The binder, an antibody Fv, covers a surface of a bacterial acyl carrier protein built from helices and neighboring loops. Its light chain lies over hydrophobic side chains with charged neighbors, while its heavy chain meets an acidic stretch near the target's C-terminus.

Target: MKTEIRYGINAIRELLRATGRTPGDIFTEGFDPRDVDFGLSIIWAGLLWQNRDLTVEEVGDFCDEEDGRYVALIGEATEKLISAFRRSFGLKDDEESEGKN

Starting design: VH: DVQLQESGPSLVKPSQTLSLTCSVTGDSVTSDYWSWIRKFPGNRLEYMGYVSSRGSTFYNPSLKSRISITRDTSKNQYYLDLNSVTTEDTATYYCANLDDYYWGQGTLVTVSA VL: DIVLTQSPATLSVTPGNSVSLSCRASQSVMNALHWYQQKSHESPRLLIKYVFIQGSGIPSRFSGSGSGTDFTLSINSVETEDFGMYFCQQDLIDPVTFGGGTKLEIK

This is the structural model for those sequences.
């Protein structure tokens, strides 16, 4: 399984559909990675860009193949999801399109 | 393996410009965001601003008219200039990369007549 | 600016006991909340990033929790090297802001 995590608008849309949470809910509440149901959904949505047929169960099984994989993936997913929300909502004064090469 | 090292004067007179250098090793100043932060007596931390990988800047509005952050990519250094200092600018100044959480050792700058 | 309010300002503790440090944001910062330790004459050291992710080389006795506006750093079985200042920091909304700090000191 390819493990590069990316959150485009379609990934965010699929995450919200799968979890029933709105962007506003996630923004005001945040999330706890110890909530494995939501955590796996976050990871899953971030992996969809390379495999649109991927299921949350398959992500769970993949995390089980190696100790510490869930922690590594949820860590990366958390950082990237927050970055995607910043871009989508303009929350940070962002020269990112200028400042990241 | 990334290291940041501040250098510059430890004493600056009021109304002068405080100028500091951050020397970066183990990474390029063209890759990521490079910040200045200061800690006042009494342990209050203040974020001052950054220079980005493309050379664009952000300055804390509290400092906007007095601050300039620049870089020299050939030396792999970036710089702080703080104009018109007063004794209230006495602080320990840090260079930092807050995306990868690297900090310099800090340098105390005292503003005194 | 987002104000981060840390409490208590000072915590006196006997080594071996556990403590919790609070950070409250004036508005939601989602999970963009990080914790630093700073000992005397040292630079800040990252402990926990994004509320719950352990920094590199940080002992497991440090853990984070919370979300949105209310955050906690927990230290289980405090050791003598843990005494110093602890700061929270947010980077969701510019400018980056820091909490006022909690001093952890020996009882």
């Amino acid at each position: 399984m390819k493990t590069e995590i990316r959150y485009g608008i379609n990934a965010i849309r699929e995450l919200l559909r799968a979890t029933g949470r709105t962007p506003g809910d996630i923004f005001t509440e945040g999330f706890d990675p110890r909530d494995v149901d939501f955590g796996l959904s976050i990871i899953w949505a971030g992996l969809l860009w390379q495999n649109r047929d991927l299921t949350v169960e398959e992500v769970g099984d993949f995390c089980d193949e190696e100790d510490g994989r869930y922690v590594a993936l949820i860590g990366e997913a958390t950082e990237k999801l927050i970055s995607a929300f910043r871009r989508s909502f303009g929350l940070k004064d962002d020269e990112e399109s200028e400042g990241k090469n | 393996d990334v290291q940041l090292q501040e250098s510059g004067p430890s004493l600056v007179k009021p109304s002068q410009t405080l100028s500091l250098t951050c020397s970066v090793t183990g990474d390029s100043v063209t890759s990521d965001y490079w910040s200045w932060i200061r800690k006042f007596p009494g342990n209050r931390l203040e974020y001052m601003g950054y220079v980005s990988s493309r050379g664009s800047t952000f300055y804390n509005p509290s400092l906007k008219s007095r601050i300039s952050i620049t870089r020299d990519t050939s030396k792999n250094q970036y710089y702080l200039d703080l104009n018109s200092v007063t004794t209230e600018d006495t602080a320990t100044y840090y260079c930092a990369n807050l995306d990868d959480y690297y900090w310099g050792q800090g340098t105390l700058v005292t503003v005194s007549a | 600016d987002i104000v981060l309010t840390q409490s208590p300002a000072t915590l006196s503790v006997t080594p071996g006991n556990s403590v919790s440090l609070s950070c409250r944001a004036s508005q939601s910062v989602m999970n963009a909340l990080h914790w630093y330790q700073q000992k005397s004459h040292e630079s800040p050291r990252l402990l926990i990033k994004y509320v719950f992710i352990q920094g590199s080389g940080i002992p497991s006795r440090f853990s984070g929790s919370g979300s949105g506006t209310d955050f906690t750093l927990s230290i289980n079985s405090v050791e003598t090297e843990d005494f110093g200042m602890y700061f929270c920091q947010q980077d969701l909304i510019d400018p980056v802001t820091f909490g006022g700090g909690t001093k952890l000191e020996i009882k």

Numbering runs sequentially along each chain, rather than following an antibody scheme. Every structure and verdict here comes from prediction, not measurement. Each mutant is made from the baseline, the best design so far, and compared with it.

## Light D94H

Light Asp94, in CDR-L3, rests against target Lys92. With D94H, predicted binding is essentially unchanged, and the baseline stays. Histidine only grazes the lysine. Elsewhere, light Ser28 gains a hydrogen bond to target Thr28 and heavy Arg54 loses one to target Ser97, changes that may offset each other.

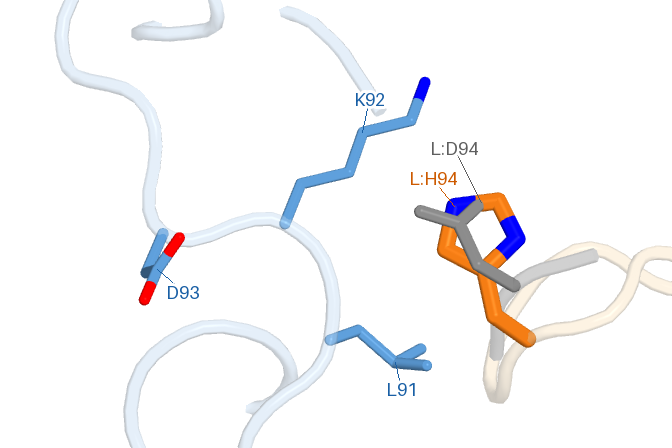
Light D94H beside target Leu91, Lys92 and Asp93, with the old side chain gray, the new one orange and target residues blue. Only one of the repeated predictions is pictured each time, with dashes for its possible hydrogen bonds; the description keeps to bonds found in a majority of the models.

## Light L92Q and D94Y

Both replacements are in CDR-L3, where Leu92 contacts target Phe27 and Leu91, and Asp94 meets target Lys92. The mutant is predicted to bind more weakly and is dropped. Tyr94 still lies against Lys92, but Gln92 loses Phe27 and only brushes Leu91. A polar amide probably suits this hydrophobic spot poorly, though the tyrosine may share the blame.

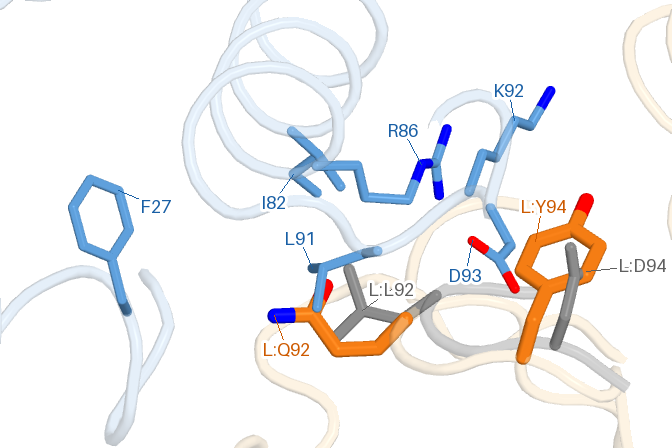
Light L92Q and D94Y near target Phe27, Leu91 and Lys92.

## Heavy Y33D and D99L

Heavy Tyr33, in CDR-H1, skims target Asp94 and Glu95, while heavy Asp99, in CDR-H3, has no lasting target contact. The calculation finds little difference, so neither replacement is kept. Neither new side chain engages the target steadily, which suggests that little was lost or gained at these positions.

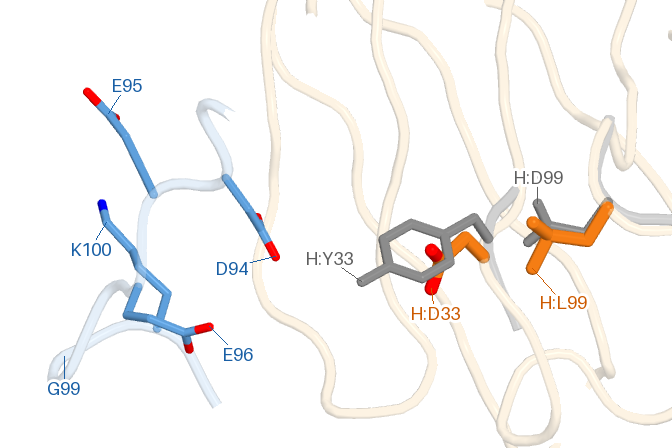
Heavy Y33D and D99L, shown with target Asp94, Glu95 and Glu96.

## Heavy Y33Q

Here glutamine alone replaces heavy Tyr33 and its glancing contact with target Asp94 and Glu95. This mutant is expected to be a much stronger binder and becomes the baseline. Gln33 settles against Glu95, and heavy Ser53 gains hydrogen bonds to the same glutamate, one involving backbone. A flexible, neutral amide plausibly fits this acidic stretch better than a bulky ring or a short, negatively charged aspartate.

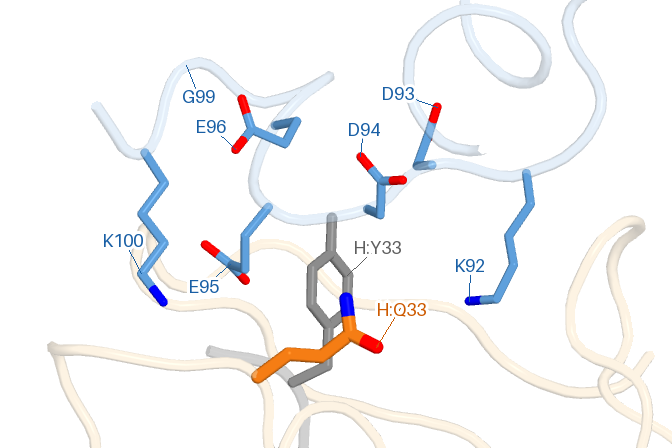
Heavy Y33Q facing target Asp94, Glu95 and Glu96.

## Heavy Y50I and light N31D

Heavy Tyr50, in CDR-H2, lightly touches target Lys92, Asp93 and Glu98. Light Asn31, in CDR-L1, leans on target Phe31 and hydrogen-bonds to its backbone. The pair comes out behind in the prediction and is discarded. Ile50 makes no steady contact, whereas Asp31 keeps both of asparagine's interactions. Losing the tyrosine or adding negative charge near target Asp32 could each be responsible.

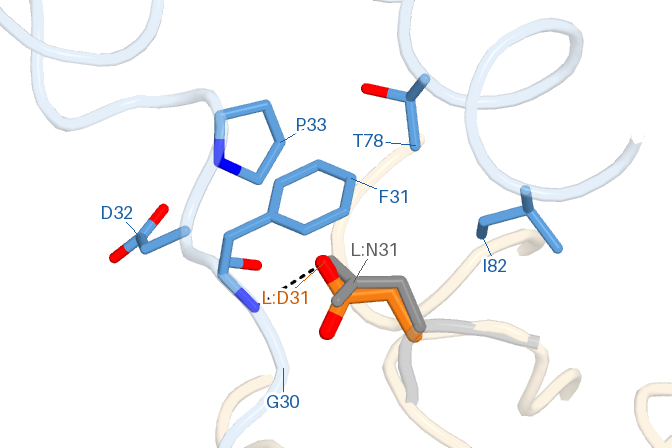
Light N31D alongside target Phe31, Asp32 and Pro33.

## Heavy Y50K

Lysine now takes the place of heavy Tyr50, at the fringe of target Lys92, Asp93 and Glu98. The calculation disfavors it, and the baseline holds. Despite the nearby acids, Lys50 ends up close to target Lys92, and heavy Ser53 loses its backbone hydrogen bond to target Glu95. Repulsion between the lysines is a likely cost, perhaps added to the loss of the ring.

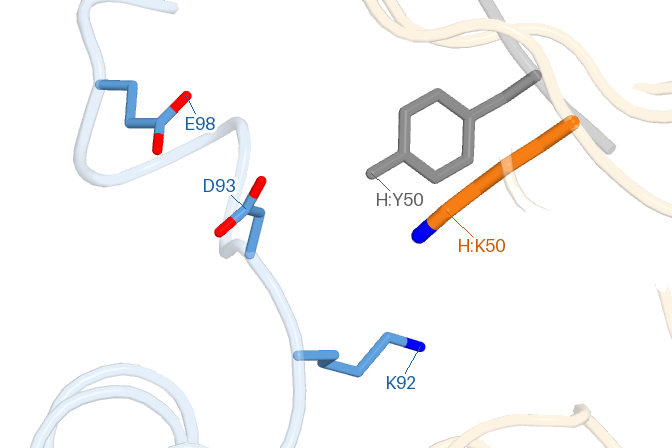
Heavy Y50K with target Lys92, Asp93 and Glu98.

## Light N31T and F52V

Light Asn31 holds the backbone of target Phe31, and light Phe52, in CDR-L2, lies across target Asp32, Pro33 and Arg34. Predicted binding is far weaker, so both replacements are rejected. The model finds no reliable placement for the binder, leaving no new contacts to read. Shortening two side chains that grip the same loop may remove an anchor.

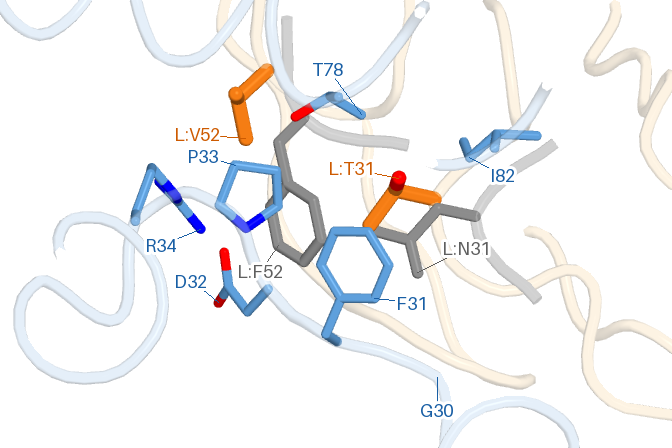
Light N31T and F52V by target Phe31, Asp32, Pro33 and Arg34.

## Heavy Y50I and light Y50D

Heavy Tyr50 sits loosely by target Lys92, Asp93 and Glu98, while light Tyr50, in CDR-L2, covers Thr78, Glu79 and Ile82 on a target helix. Replacing both is computed to be unfavorable, and the baseline remains. Ile50 again lacks steady contact. Asp50 retains Thr78 and Ile82 but not Glu79, and light Asp94 loses a salt bridge to target Lys92. A carboxylate near Glu79 may be unwelcome, but the heavy replacement could also explain the result.

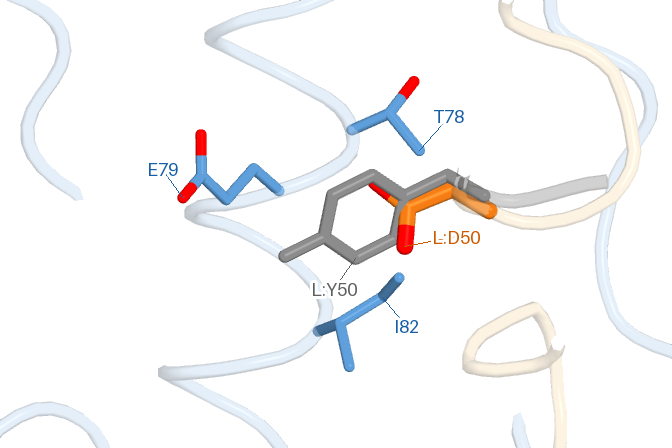
Light Y50D against target Thr78, Glu79 and Ile82.

## Heavy S52H

In CDR-H2, heavy Ser52 hydrogen-bonds to target Glu98. Histidine comes out about level in the prediction and is not carried forward. It gives up that bond and rests on target Glu95, while heavy Tyr50 gains a hydrogen bond and heavy Arg54 a salt bridge, both with target Asp93. This looks like an even trade.

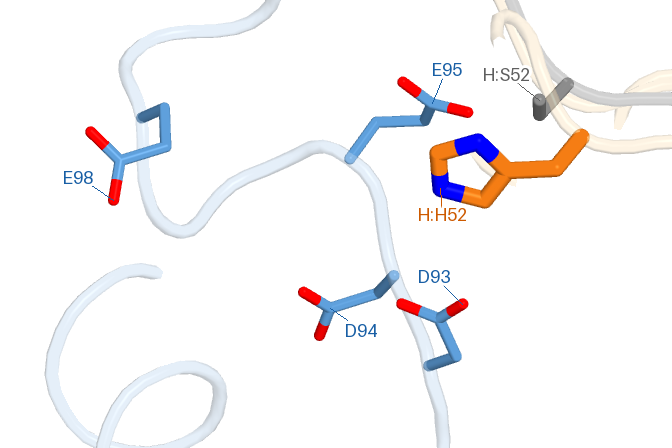
Heavy S52H among target Asp93, Glu95 and Glu98.

## Light D94Q

In the current baseline, light Asp94 forms a salt bridge with target Lys92 and pairs backbones with target Leu91. The glutamine mutant is expected to be a much weaker binder and is set aside. Gln94 merely brushes target Asp93, the binder shifts, and heavy Gln33 and Ser53 lose target Glu95. The charge pair probably helps position both chains. Histidine was tolerated here, but in the starting design, which lacked this salt bridge.

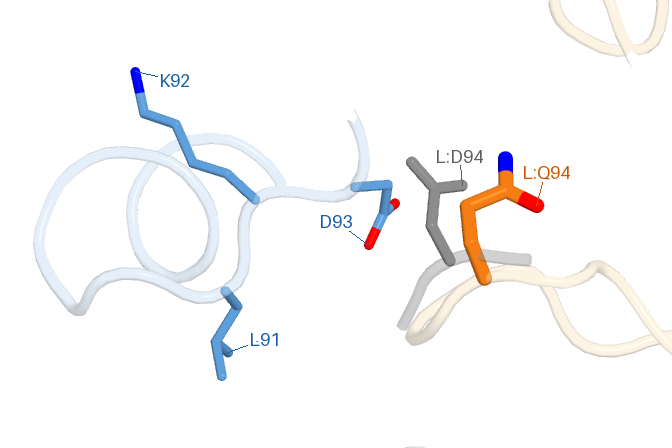
Light D94Q next to target Leu91, Lys92 and Asp93.

## Heavy S31E and light N31L

Heavy Ser31, in CDR-H1, just reaches target Lys100, and light Asn31 makes its hydrogen bond to the backbone of target Phe31. This pair falls far behind in the prediction and is not kept. No dependable binding arrangement emerges. Leucine's side chain cannot hydrogen-bond, making it a suspect, although the added glutamate is never tested alone.

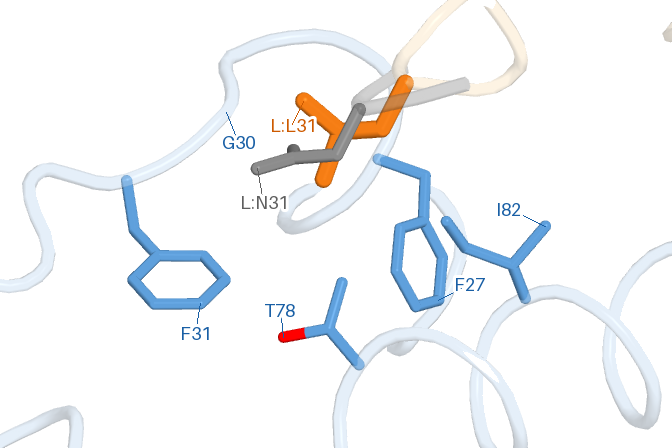
Light N31L near target Phe27, Phe31 and Ile82.

## Heavy F58Y and light I93V

Heavy Phe58, in CDR-H2, makes no sustained target contact, and light Ile93, in CDR-L3, touches target Leu91. The mutant is predicted to bind more tightly, so both replacements enter the baseline. Tyr58 still has no steady partner, and Val93 still touches Leu91. The contacts do not explain the gain.

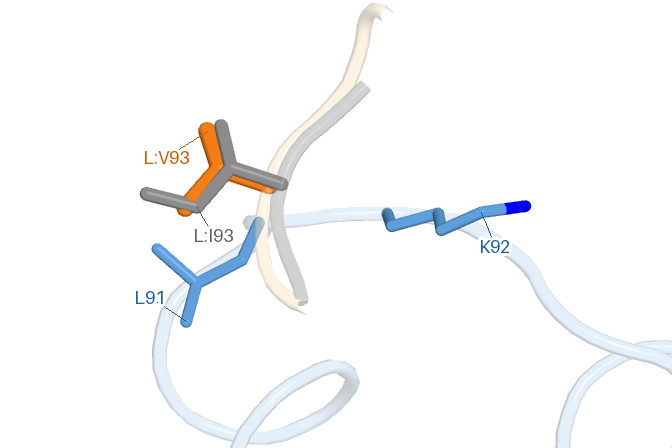
Light I93V beside target Leu91 and Lys92.

## Heavy Y50F and S56A

Each replacement removes a hydroxyl from CDR-H2, where Tyr50 grazes target Lys92 and Asp93, and Ser56 grazes target Glu98. The result is disfavored by the calculation, leaving the baseline in place. Phe50 skims target Asp94 and Glu98, and Ala56 rests on Glu98. Meanwhile, heavy Gln33 loses its contact with target Glu95, and heavy Ser53 its backbone bond there. One or both hydroxyls may help organize this polar region.

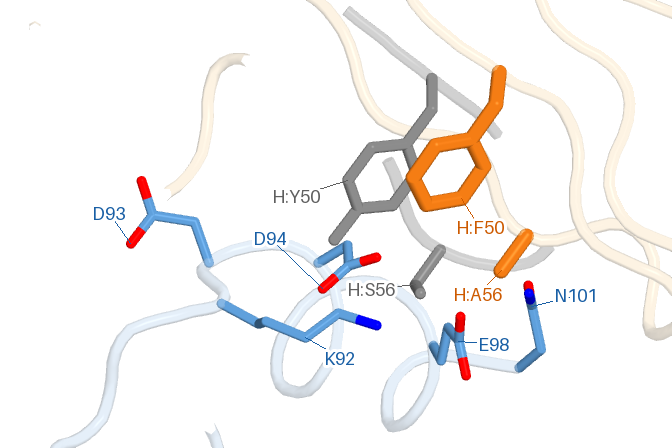
Heavy Y50F and S56A with target Lys92, Asp93, Asp94 and Glu98.

## Heavy S52N

Asparagine replaces heavy Ser52, the hydrogen-bond partner of target Glu98. The prediction hardly moves, and serine stays. Asn52 bonds to target Asp93 instead, and heavy Arg54 gains a salt bridge to that aspartate. As with histidine, the acidic stretch seems to offer interchangeable partners.

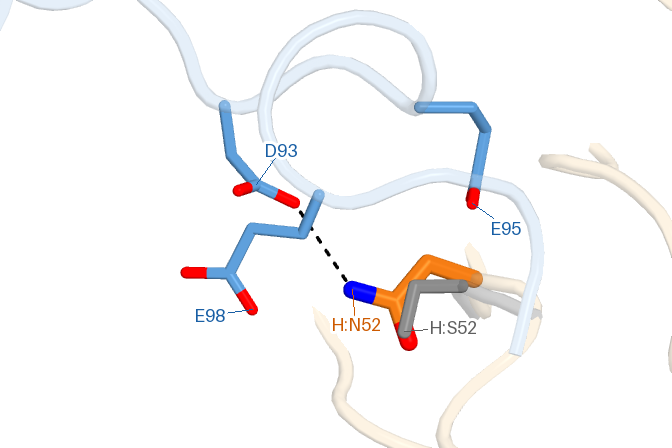
Heavy S52N near target Asp93, Glu95 and Glu98.

## Light Y50V and L92M

Light Tyr50 spans target Thr78, Glu79 and Ile82, while light Leu92 meets target Phe27 and Leu91. The calculation favors this pair, and it becomes the baseline. Met92 keeps leucine's partners and adds target Phe85 and Arg86. Val50 touches only Thr78, and light Lys49 regains a salt bridge to Glu79. Flexible, nonpolar methionine may fill the hydrophobic patch better, and valine may give the lysine room, but their contributions cannot be separated.

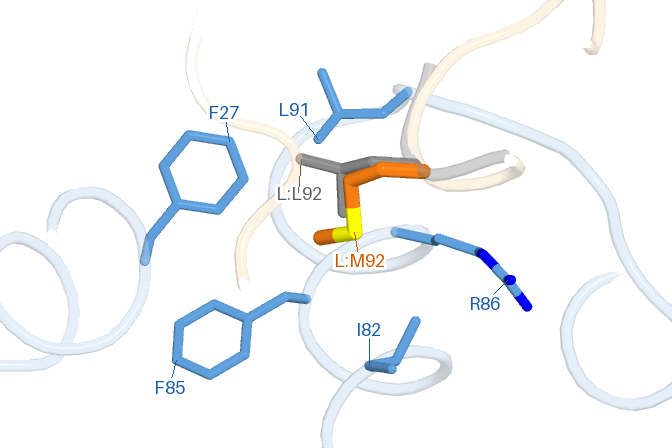
Light L92M among target Phe27, Phe85, Arg86 and Leu91.

## What the target wants

The best design combines heavy Y33Q and F58Y with light Y50V, L92M and I93V. It comes out far ahead of the start in the prediction, with a confidently modelled interface.

Final design: VH: DVQLQESGPSLVKPSQTLSLTCSVTGDSVTSDQWSWIRKFPGNRLEYMGYVSSRGSTYYNPSLKSRISITRDTSKNQYYLDLNSVTTEDTATYYCANLDDYYWGQGTLVTVSA VL: DIVLTQSPATLSVTPGNSVSLSCRASQSVMNALHWYQQKSHESPRLLIKVVFIQGSGIPSRFSGSGSGTDFTLSINSVETEDFGMYFCQQDMVDPVTFGGGTKLEIK

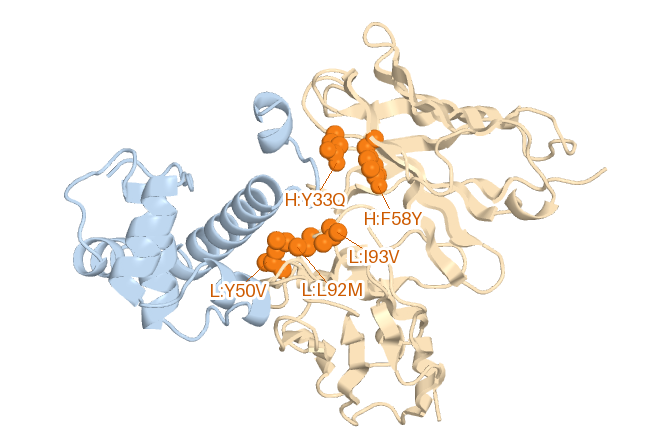
The final complex, with the target pale blue, the binder pale orange and side chains that differ from the start as orange spheres.

The predictions favor nonpolar side chains at light 30, 92 and 93, covering target Phe27, Ile82, Phe85 and Leu91. Around that patch, light Asp94 pairs with target Lys92, light Asp91 with target Arg86, and light Lys49 with target Glu79, though only Asp94 was tested. Light Asn31 and Phe52 hold the target's Phe31 loop, while light 50 can be small and nonpolar, at least alongside Met92.

On the heavy chain, the calculation favors neutral, polar residues around target Glu95, with Gln33 the clearest gain and Ser53 supplying hydrogen bonds. Heavy 52 accepts several polar side chains. Heavy Tyr50 appears worth keeping despite its light contact, since every mutant lacking it is predicted to bind more weakly.

The predictions argue against lysine at heavy 50, near target Lys92, and against breaking the light Asp94 salt bridge once it has formed. On less direct evidence, from paired replacements, they also discourage a polar residue at light 92, an acid at light 50 and any departure from asparagine at light 31.